Shaping a minibinder against a plant protein kinase

The starting design is a 71-residue minibinder that lays two helices against a mostly helical surface of a flowering-plant protein-serine/threonine kinase. Its first helix makes largely hydrophobic contacts, while its second supplies most of the hydrogen bonds and salt bridges.

Target sequence, possibly a single domain: MMEFGARPTERNLLLSAQFLHKELPIRIARRALDLDSLPFGLSHKPAVLKVRDWYLDSFRDIRYFPEVSNQDDELAFTQMIKMIRVRHTNVVPTMALGVQQLKKDLGGTKAFPSGINEIHQFLDRFYMSRIGIRMLIVS

Starting binder: MSDKELLEEVVDGSKDFDKTTEKFIRALERSLARARAADDGSRASRENIRYLERRIAAAKAALAEYKRERQ

Structure prediction before any mutation:
């Protein structure tokens, strides 16, 4: 039964927070695993490890956030999601730095041309998958 | 348990995602239909309708992306 006195906007926000509380840890975990599986040693570059730690922190924040059952819970959950958005502000440029670190360690693009294309294709898929997460948390 | 093993366990346990997202979309679509029927032209009514439209679009996009990853 819908709670007596709950307004439609409050109910819609609560429904969305409950969905995200359940869903976002799964999608964030998938992205973190993708970062562990980058080829040519990219996963171990300092910049990539930093991005991976952001994803792990965000995964834990959401996974261990308690059940969202009322408006006060929804407000606290939304503030946490806003903090997570800020944490991830620099994912794209930090991943680009990671590729630069790899290029330097491997002797530049001319020594590794086919691998660089493979890495950029992986990053494009990673960034496209990230768009889905960002679309879910815009409200 | 290592961080990687925990992440793998969570991802492997997510096989119900598409059903959960479809139920969420259906719930929002019912709310949208009610909001449109009750629309009195106020800013509050229009804001609620626009919120629901954006949320439904985002959930549908996320579902489509999830299905591509599973293929």
């Amino acid at each position: 039964m819908m709670e007596f006195g709950a307004r439609p906007t409050e109910r819609n926000l609560l429904l969305s927070a409950q969905f995200l509380h359940k869903e976002l840890p799964i999608r964030i975990a998938r992205r973190a695993l993708d970062l562990d599986s980058l080829p040519f040693g990219l996963s171990h570059k300092p910049a990539v490890l930093k991005v991976r730690d952001w994803y792990l922190d965000s995964f834990r924040d959401i996974r261990y956030f308690p059940e969202v059952s009322n408006q006060d819970d929804e407000l606290a959950f939304t503030q946490m999601i806003k903090m997570i958005r800020v944490r991830h502000t620099n994912v794209v440029p930090t991943m680009a730095l990671g590729v630069q670190q790899l290029k330097k360690d491997l002797g530049g693009t001319k020594a590794f041309p086919s691998g660089i294309n493979e890495i950029h294709q992986f990053l494009d898929r990673f960034y496209m998958s990230r768009i889905g997460i960002r679309m879910l948390i815009v409200s | 348990m290592s961080d990687k093993e925990l992440l793998e366990e969570v991802v492997d346990g997510s096989k119900d995602f598409d059903k959960t997202t479809e139920k969420f979309i259906r719930a929002l679509e019912r709310s949208l239909a009610r909001a449109r029927a009750a629309d009195d032209g106020s800013r509050a009514s229009r804001e609620n309708i626009r919120y629901l439209e954006r949320r439904i679009a985002a959930a549908k996009a996320a579902l489509a992306e999830y299905k591509r990853e599973r293929q």

All structures and binding changes here come from computer prediction, not from experiments. Each mutant is built on and compared with the baseline, the best design so far, and swaps are always in the binder.

What happens on swapping Tyr51 to Phe, given that the tyrosine rests on target Asn12 and Leu13 and hydrogen-bonds to Ser16? The swap is predicted to be advantageous and enters the baseline. The ring keeps its packing without the bond, suggesting that this spot prefers a nonpolar group to a hydroxyl.

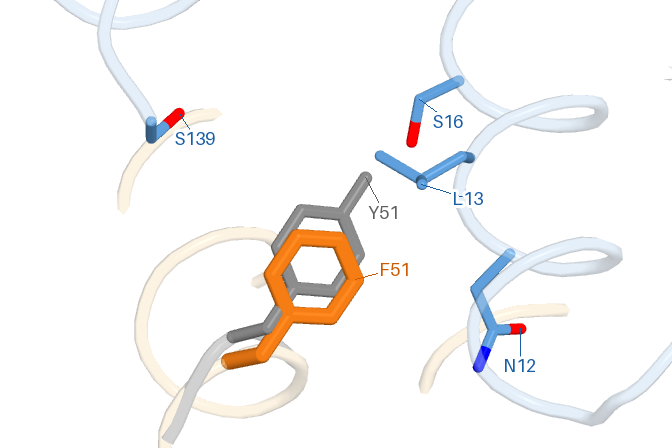
Tyr51 to Phe, with the old side chain gray, the new one orange, and target Asn12, Leu13 and Ser16 blue. Only one of the repeated predictions is pictured each time, with dashes for its possible hydrogen bonds; the text follows the consensus of the predictions, so the two can differ.

Phe24 lies against target Leu15, Ser16 and Phe19, while binder Glu65 bonds to target Arg27 and Ser129. How do Phe24 to Ile and Glu65 to Gln fare together? They are predicted to be severely damaging. The mutant cannot be placed reliably on the target, so contacts cannot show which swap is responsible.

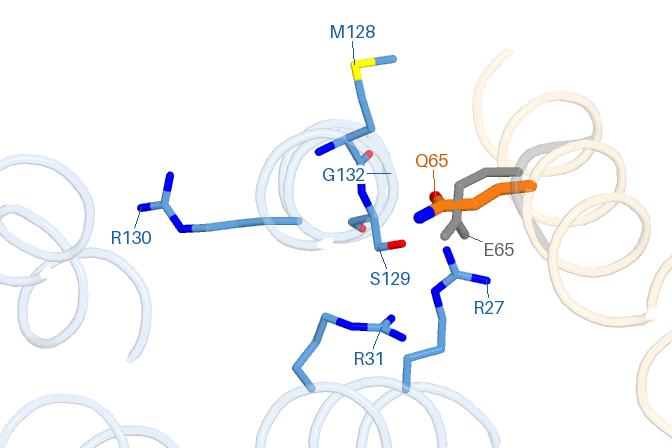
Glu65 to Gln, overlaid on the baseline pose near target Arg27, Arg31 and Ser129.

What if Glu65 to Gln comes instead with Val10 to Ala and Ala58 to Arg? The valine touches target Ile26 and Phe59, and the original alanine touches target Met135. This set is predicted to be neutral, and the baseline stands. On the target, position 10 loses Ile26, position 58 gains Val138, and position 65 gives up its bonds. That salt bridge seems dispensable, casting suspicion on Ile24 in the previous mutant.

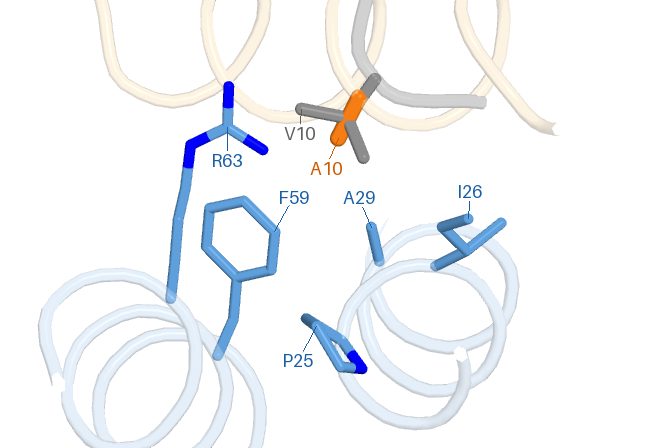
Val10 to Ala, beside target Ile26, Ala29 and Phe59.

Does Phe24 to Tyr suit the patch of target Leu15, Ser16 and Phe19? It is predicted to be tolerated, without a gain, and is not adopted. The packing survives, and a new hydrogen bond to target Ser16 may only repay the cost of taking the hydroxyl out of water.

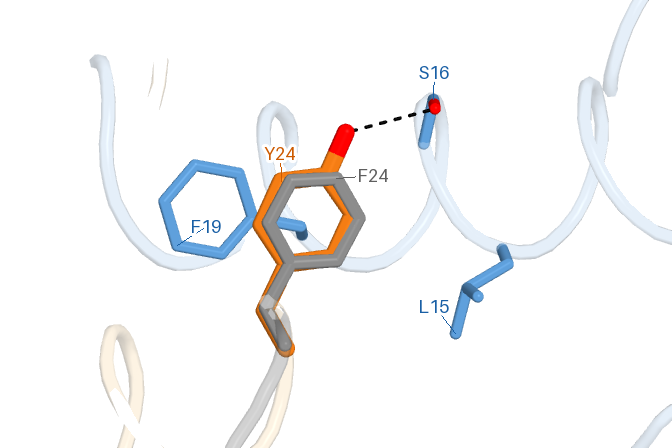
Phe24 to Tyr, with target Leu15, Ser16 and Phe19.

Phe17 contacts target Glu23 and Arg27, and binder Ser31 bonds to target Asn12. What comes of combining Phe17 to Met, Ser31 to Asn and Phe24 to Tyr? The mutant is more likely to bind, by the model, and all three swaps carry forward. The methionine meets target Ile26 and Arg27, while the asparagine bonds to target Asn12 and the tyrosine to Ser16. Binder Asn48 also gains a bond to target Asn12, although binder Glu65 loses its salt bridge. Since the tyrosine alone is neutral, the gain probably involves at least one of its companions.

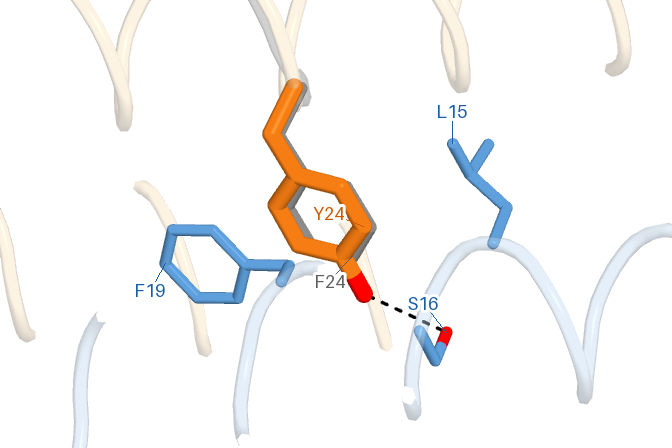
Phe24 to Tyr within the triple mutant, facing target Leu15, Ser16 and Phe19.

How about Leu28 to Met, Tyr66 to Val and Glu69 to Phe? On the target, the leucine touches Leu15, the tyrosine bonds to Arg30, and the glutamate bonds to Arg31 and Ser129. The combination is predicted to be deleterious. Methionine keeps the leucine's contact, but the other two hardly reach the target, so losing polar partners for its arginines is a plausible cause.

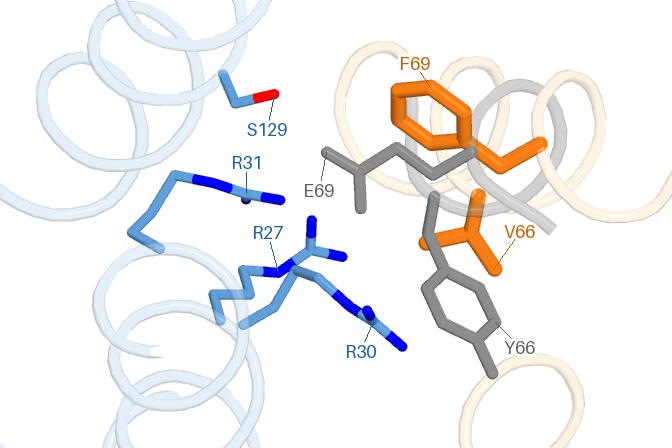
Glu69 to Phe and Tyr66 to Val, near target Arg27, Arg30, Arg31 and Ser129.

With Glu8 against target Leu33, and binder Phe51 against target Asn12 and Leu13, what do Glu8 to Leu and Phe51 to Met do? The pair is predicted to be tolerated and leaves the baseline as it is. Leucine keeps the same neighbor, while methionine loses target Leu13. An aromatic ring may therefore be optional at position 51.

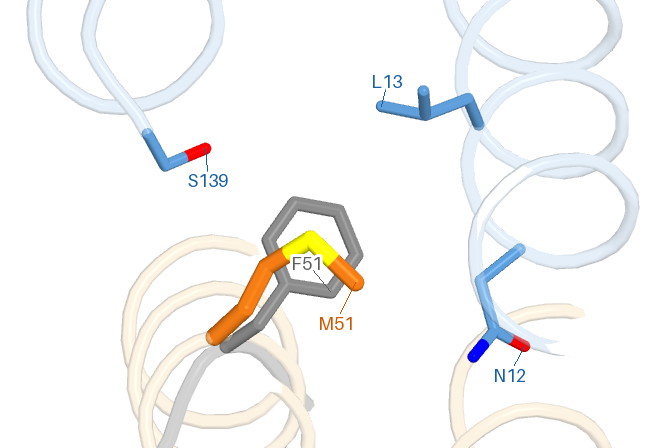
Phe51 to Met, beside target Asn12 and Leu13.

Leu6 touches target Phe59, binder Leu7 nestles among target Ala29, Leu33, Leu56 and Phe59, and binder Asn31 bonds to target Asn12. What follows from Leu6 to Phe, Leu7 to Arg and Asn31 to Tyr? By the model, this mutant is less likely to bind. The phenylalanine takes over the hydrophobic patch, the arginine pairs with target Asp36, and the tyrosine trades the hydrogen bond for contact with target Leu15. The first helix appears to shift, perhaps to avoid burying a charge.

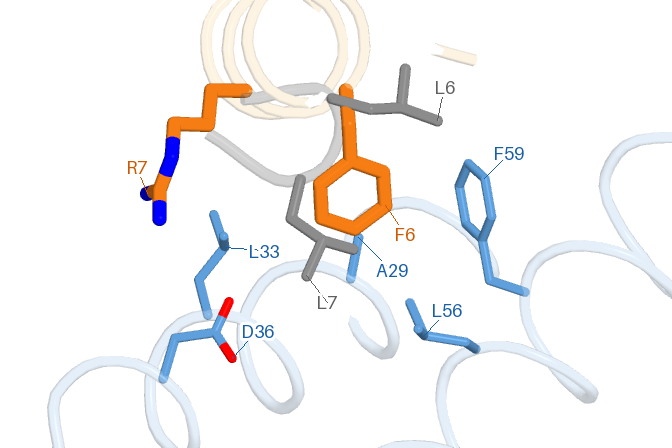
Leu7 to Arg and Leu6 to Phe near target Leu33, Asp36 and Phe59, with the old binder overlaid on the new pose.

Arg43 and Glu47 have no lasting hold on the target, whereas binder Arg55 bonds to target Ser16 and the Ser139 backbone. Do Arg43 to Ala, Glu47 to Ala and Arg55 to His matter? Together they are predicted to be beneficial, giving a new baseline. Histidine keeps the bond to target Ser16 and leans on Leu136. Binder Tyr66 now bonds to target Glu23, and binder Glu65 to target Arg31. The smaller histidine may fit better, or the alanines may steady the helix.

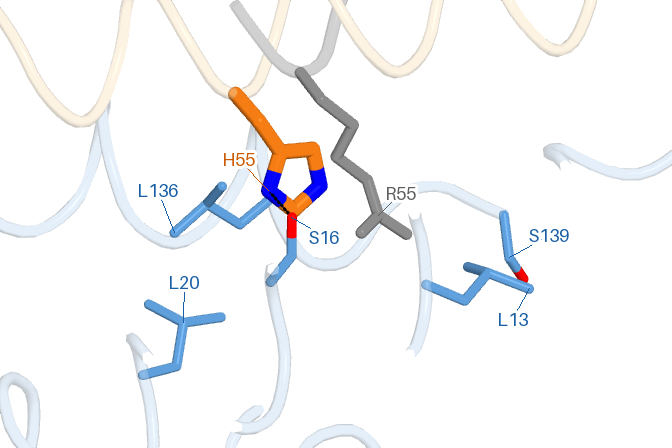
Arg55 to His, among target Ser16, Leu136 and Ser139.

Val11 sits on target Ala29, Arg30 and Leu33, and binder Phe51 now covers target Asn12, Leu13 and Ser16. What of Val11 to Thr with Phe51 to Arg? The pair is predicted to be damaging. Threonine retains the valine's neighbors, but arginine only grazes the target. Added polarity at either packing site could be the cost.

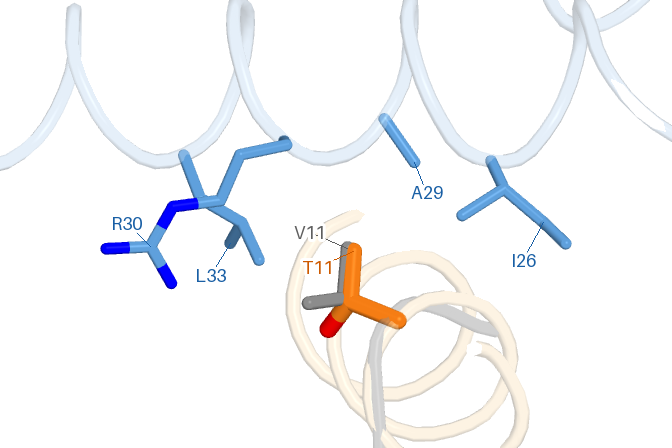
Val11 to Thr, against target Ala29, Arg30 and Leu33.

Leu7 fills its hydrophobic patch, while binder Ala62 just brushes target Glu23 and Arg27. What happens with Leu7 to Ala and Ala62 to Phe? The model makes this mutant far less likely to bind. The new alanine loses target Leu33 and Leu56, while the ring meets target Phe19, Glu23, Arg27, Ile133 and Leu136. Those added contacts may reflect crowding, or may simply fail to offset the missing leucine.

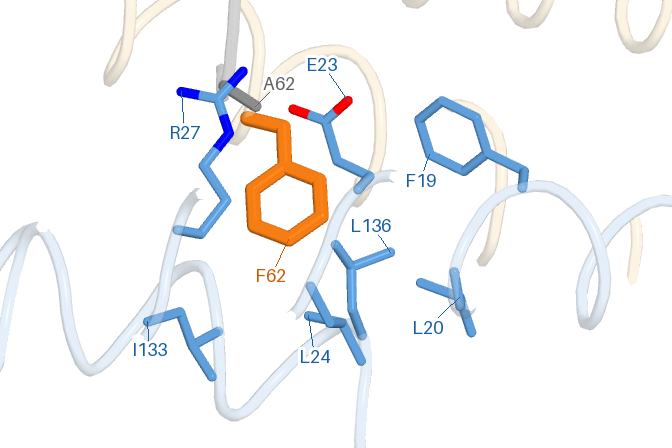
Ala62 to Phe, among target Phe19, Glu23, Arg27 and Leu136.

What if Phe51 to Tyr and His55 to Arg restore two starting residues, replacing the ring on target Asn12 and Leu13 and the histidine bonded to target Ser16? The reversal is predicted to be deleterious. Tyrosine takes over that bond, and arginine bonds to the backbone of target Leu136. This agrees with the earlier preference for Phe51, though the arginine's share is unknown.

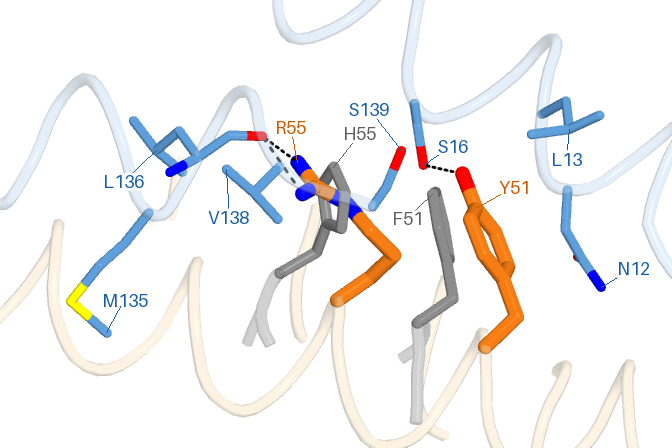
Phe51 to Tyr and His55 to Arg, with target Asn12, Leu13, Ser16 and Leu136.

Ala27 only skims target Leu15, so what does Ala27 to Glu do? It is predicted to be neutral and is not kept. The glutamate stays just as peripheral, probably leaving its charge in water.

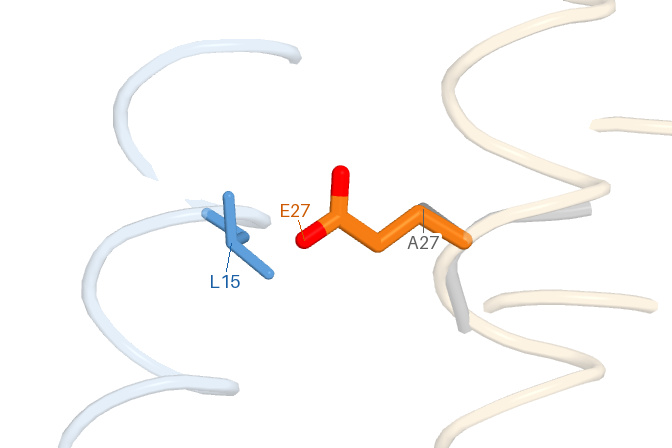
Ala27 to Glu, near target Leu15.

Asp3 forms a salt bridge with target Arg60, and binder Glu8 rests on target Leu33. How do Asp3 to Ile and Glu8 to Gln fare? They are predicted to be advantageous, and both join the baseline. Glutamine keeps its contact, while isoleucine loses the bridge and lies only loosely near target Arg52, Leu56 and Arg60. The contacts do not explain this gain.

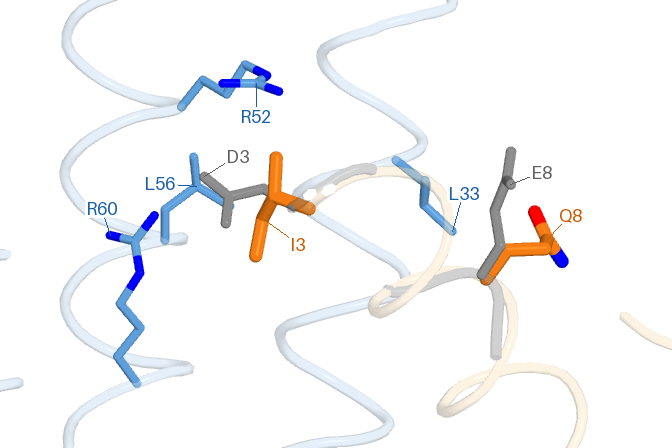
Asp3 to Ile and Glu8 to Gln, with target Leu33, Arg52, Leu56 and Arg60.

Tyr24 covers target Leu15, Ser16 and Phe19, and binder Phe51 and Leu52 both touch target Asn12. What results from Tyr24 to Arg, Phe51 to Tyr and Leu52 to Phe? The set is predicted to be strongly deleterious. No dependable complex emerges. Placing a charge on the hydrophobic patch is one possible cause, but no single swap can be blamed.

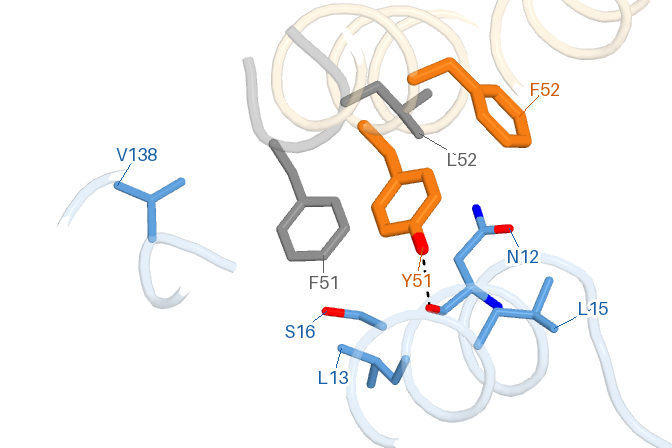
Phe51 to Tyr and Leu52 to Phe, near target Asn12, Leu13, Leu15 and Ser16.

Tyr66 lies on target Glu23 and Ile26, bonding to that glutamate's side chain and backbone. What does Tyr66 to Leu do alone? It is predicted to be highly damaging. Leucine scarcely reaches either residue and makes neither bond, so the tyrosine's length and hydroxyl probably matter.

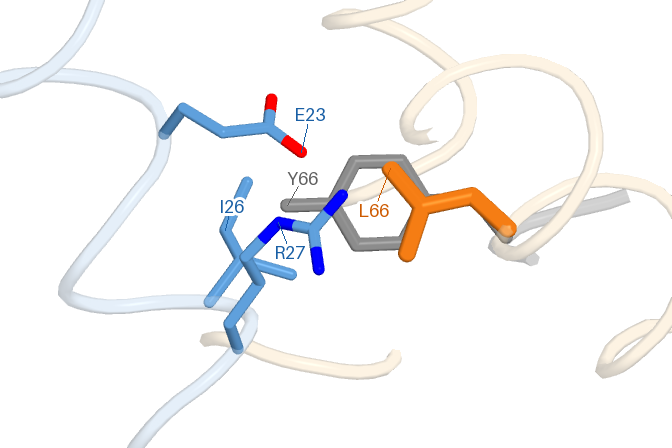
Tyr66 to Leu, beside target Glu23, Ile26 and Arg27.

Binder Leu7 and Val11 share target Ala29 and Leu33, while binder Ala62 hovers near target Glu23 and Arg27. How about Leu7 to Ala, Val11 to Pro and Ala62 to Lys? Binding becomes less likely, by the model. Positions 7 and 11 largely let go, and proline may distort the helix. The lysine pairs with target Glu23 but also approaches the like-charged Arg27.

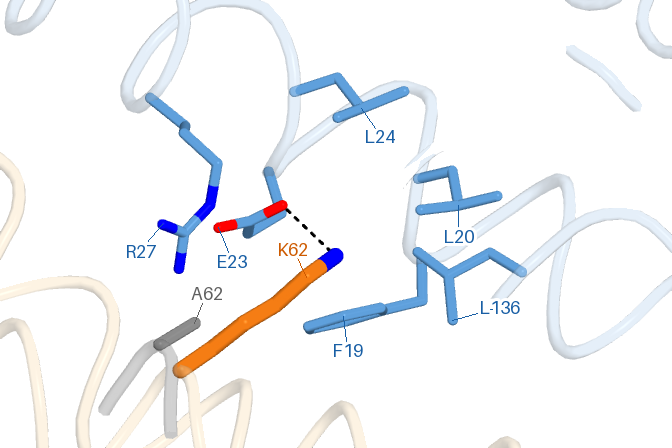
Ala62 to Lys, among target Phe19, Glu23 and Arg27.

How does Tyr24 to His, which puts a different ring on target Leu15, Ser16 and Phe19, turn out? The swap is predicted to be damaging. Histidine loses both the packing and the bond with target Ser16. Phenylalanine manages without that bond, so the smaller, more polar ring is the likelier cause.

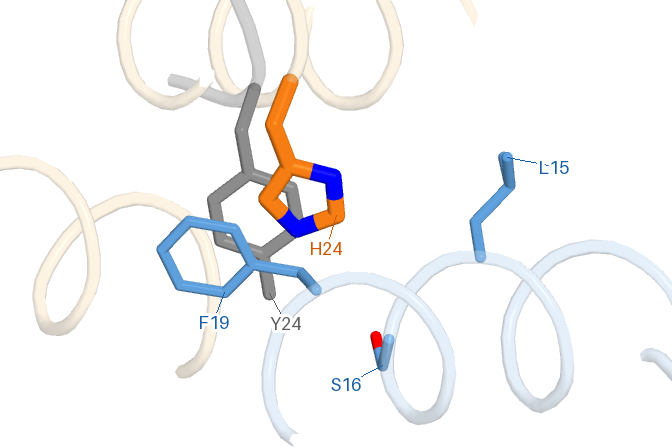
Tyr24 to His, with target Leu15, Ser16 and Phe19.

The best design overall carries Ile3, Gln8, Met17, Tyr24, Asn31, Ala43, Ala47, Phe51 and His55. Its interface is confidently modelled, and it is predicted to be far more likely to bind than the start.

Final binder: MSIKELLQEVVDGSKDMDKTTEKYIRALERNLARARAADDGSAASRANIRFLERHIAAAKAALAEYKRERQ

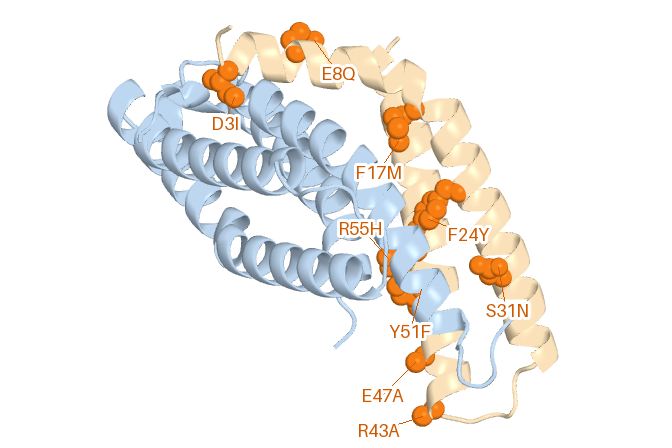
The final complex, with the target pale blue, the binder pale orange and the changed side chains as orange spheres.

Along the binder's first helix, the predictions favor aliphatic Leu7 and Val11 on the target patch formed by Ala29, Leu33, Leu56 and Phe59, and Phe or Tyr at position 24 against target Leu15 and Phe19. On the second, they favor a nonpolar residue at position 51 and Tyr66 reaching target Glu23. Single swaps support positions 24, 51 and 66 most directly. Less certain are Met17 on target Ile26, Asn31 bonding to target Asn12, His55 on target Leu136, and Glu69 facing target Arg30 and Arg31. Binder positions 8 and 27 appear permissive. The predictions argue against His24 and Leu66 and, from combined swaps only, against arginine at 7, 24 or 51, alanine at 7, proline at 11, isoleucine at 24 and large side chains at 62.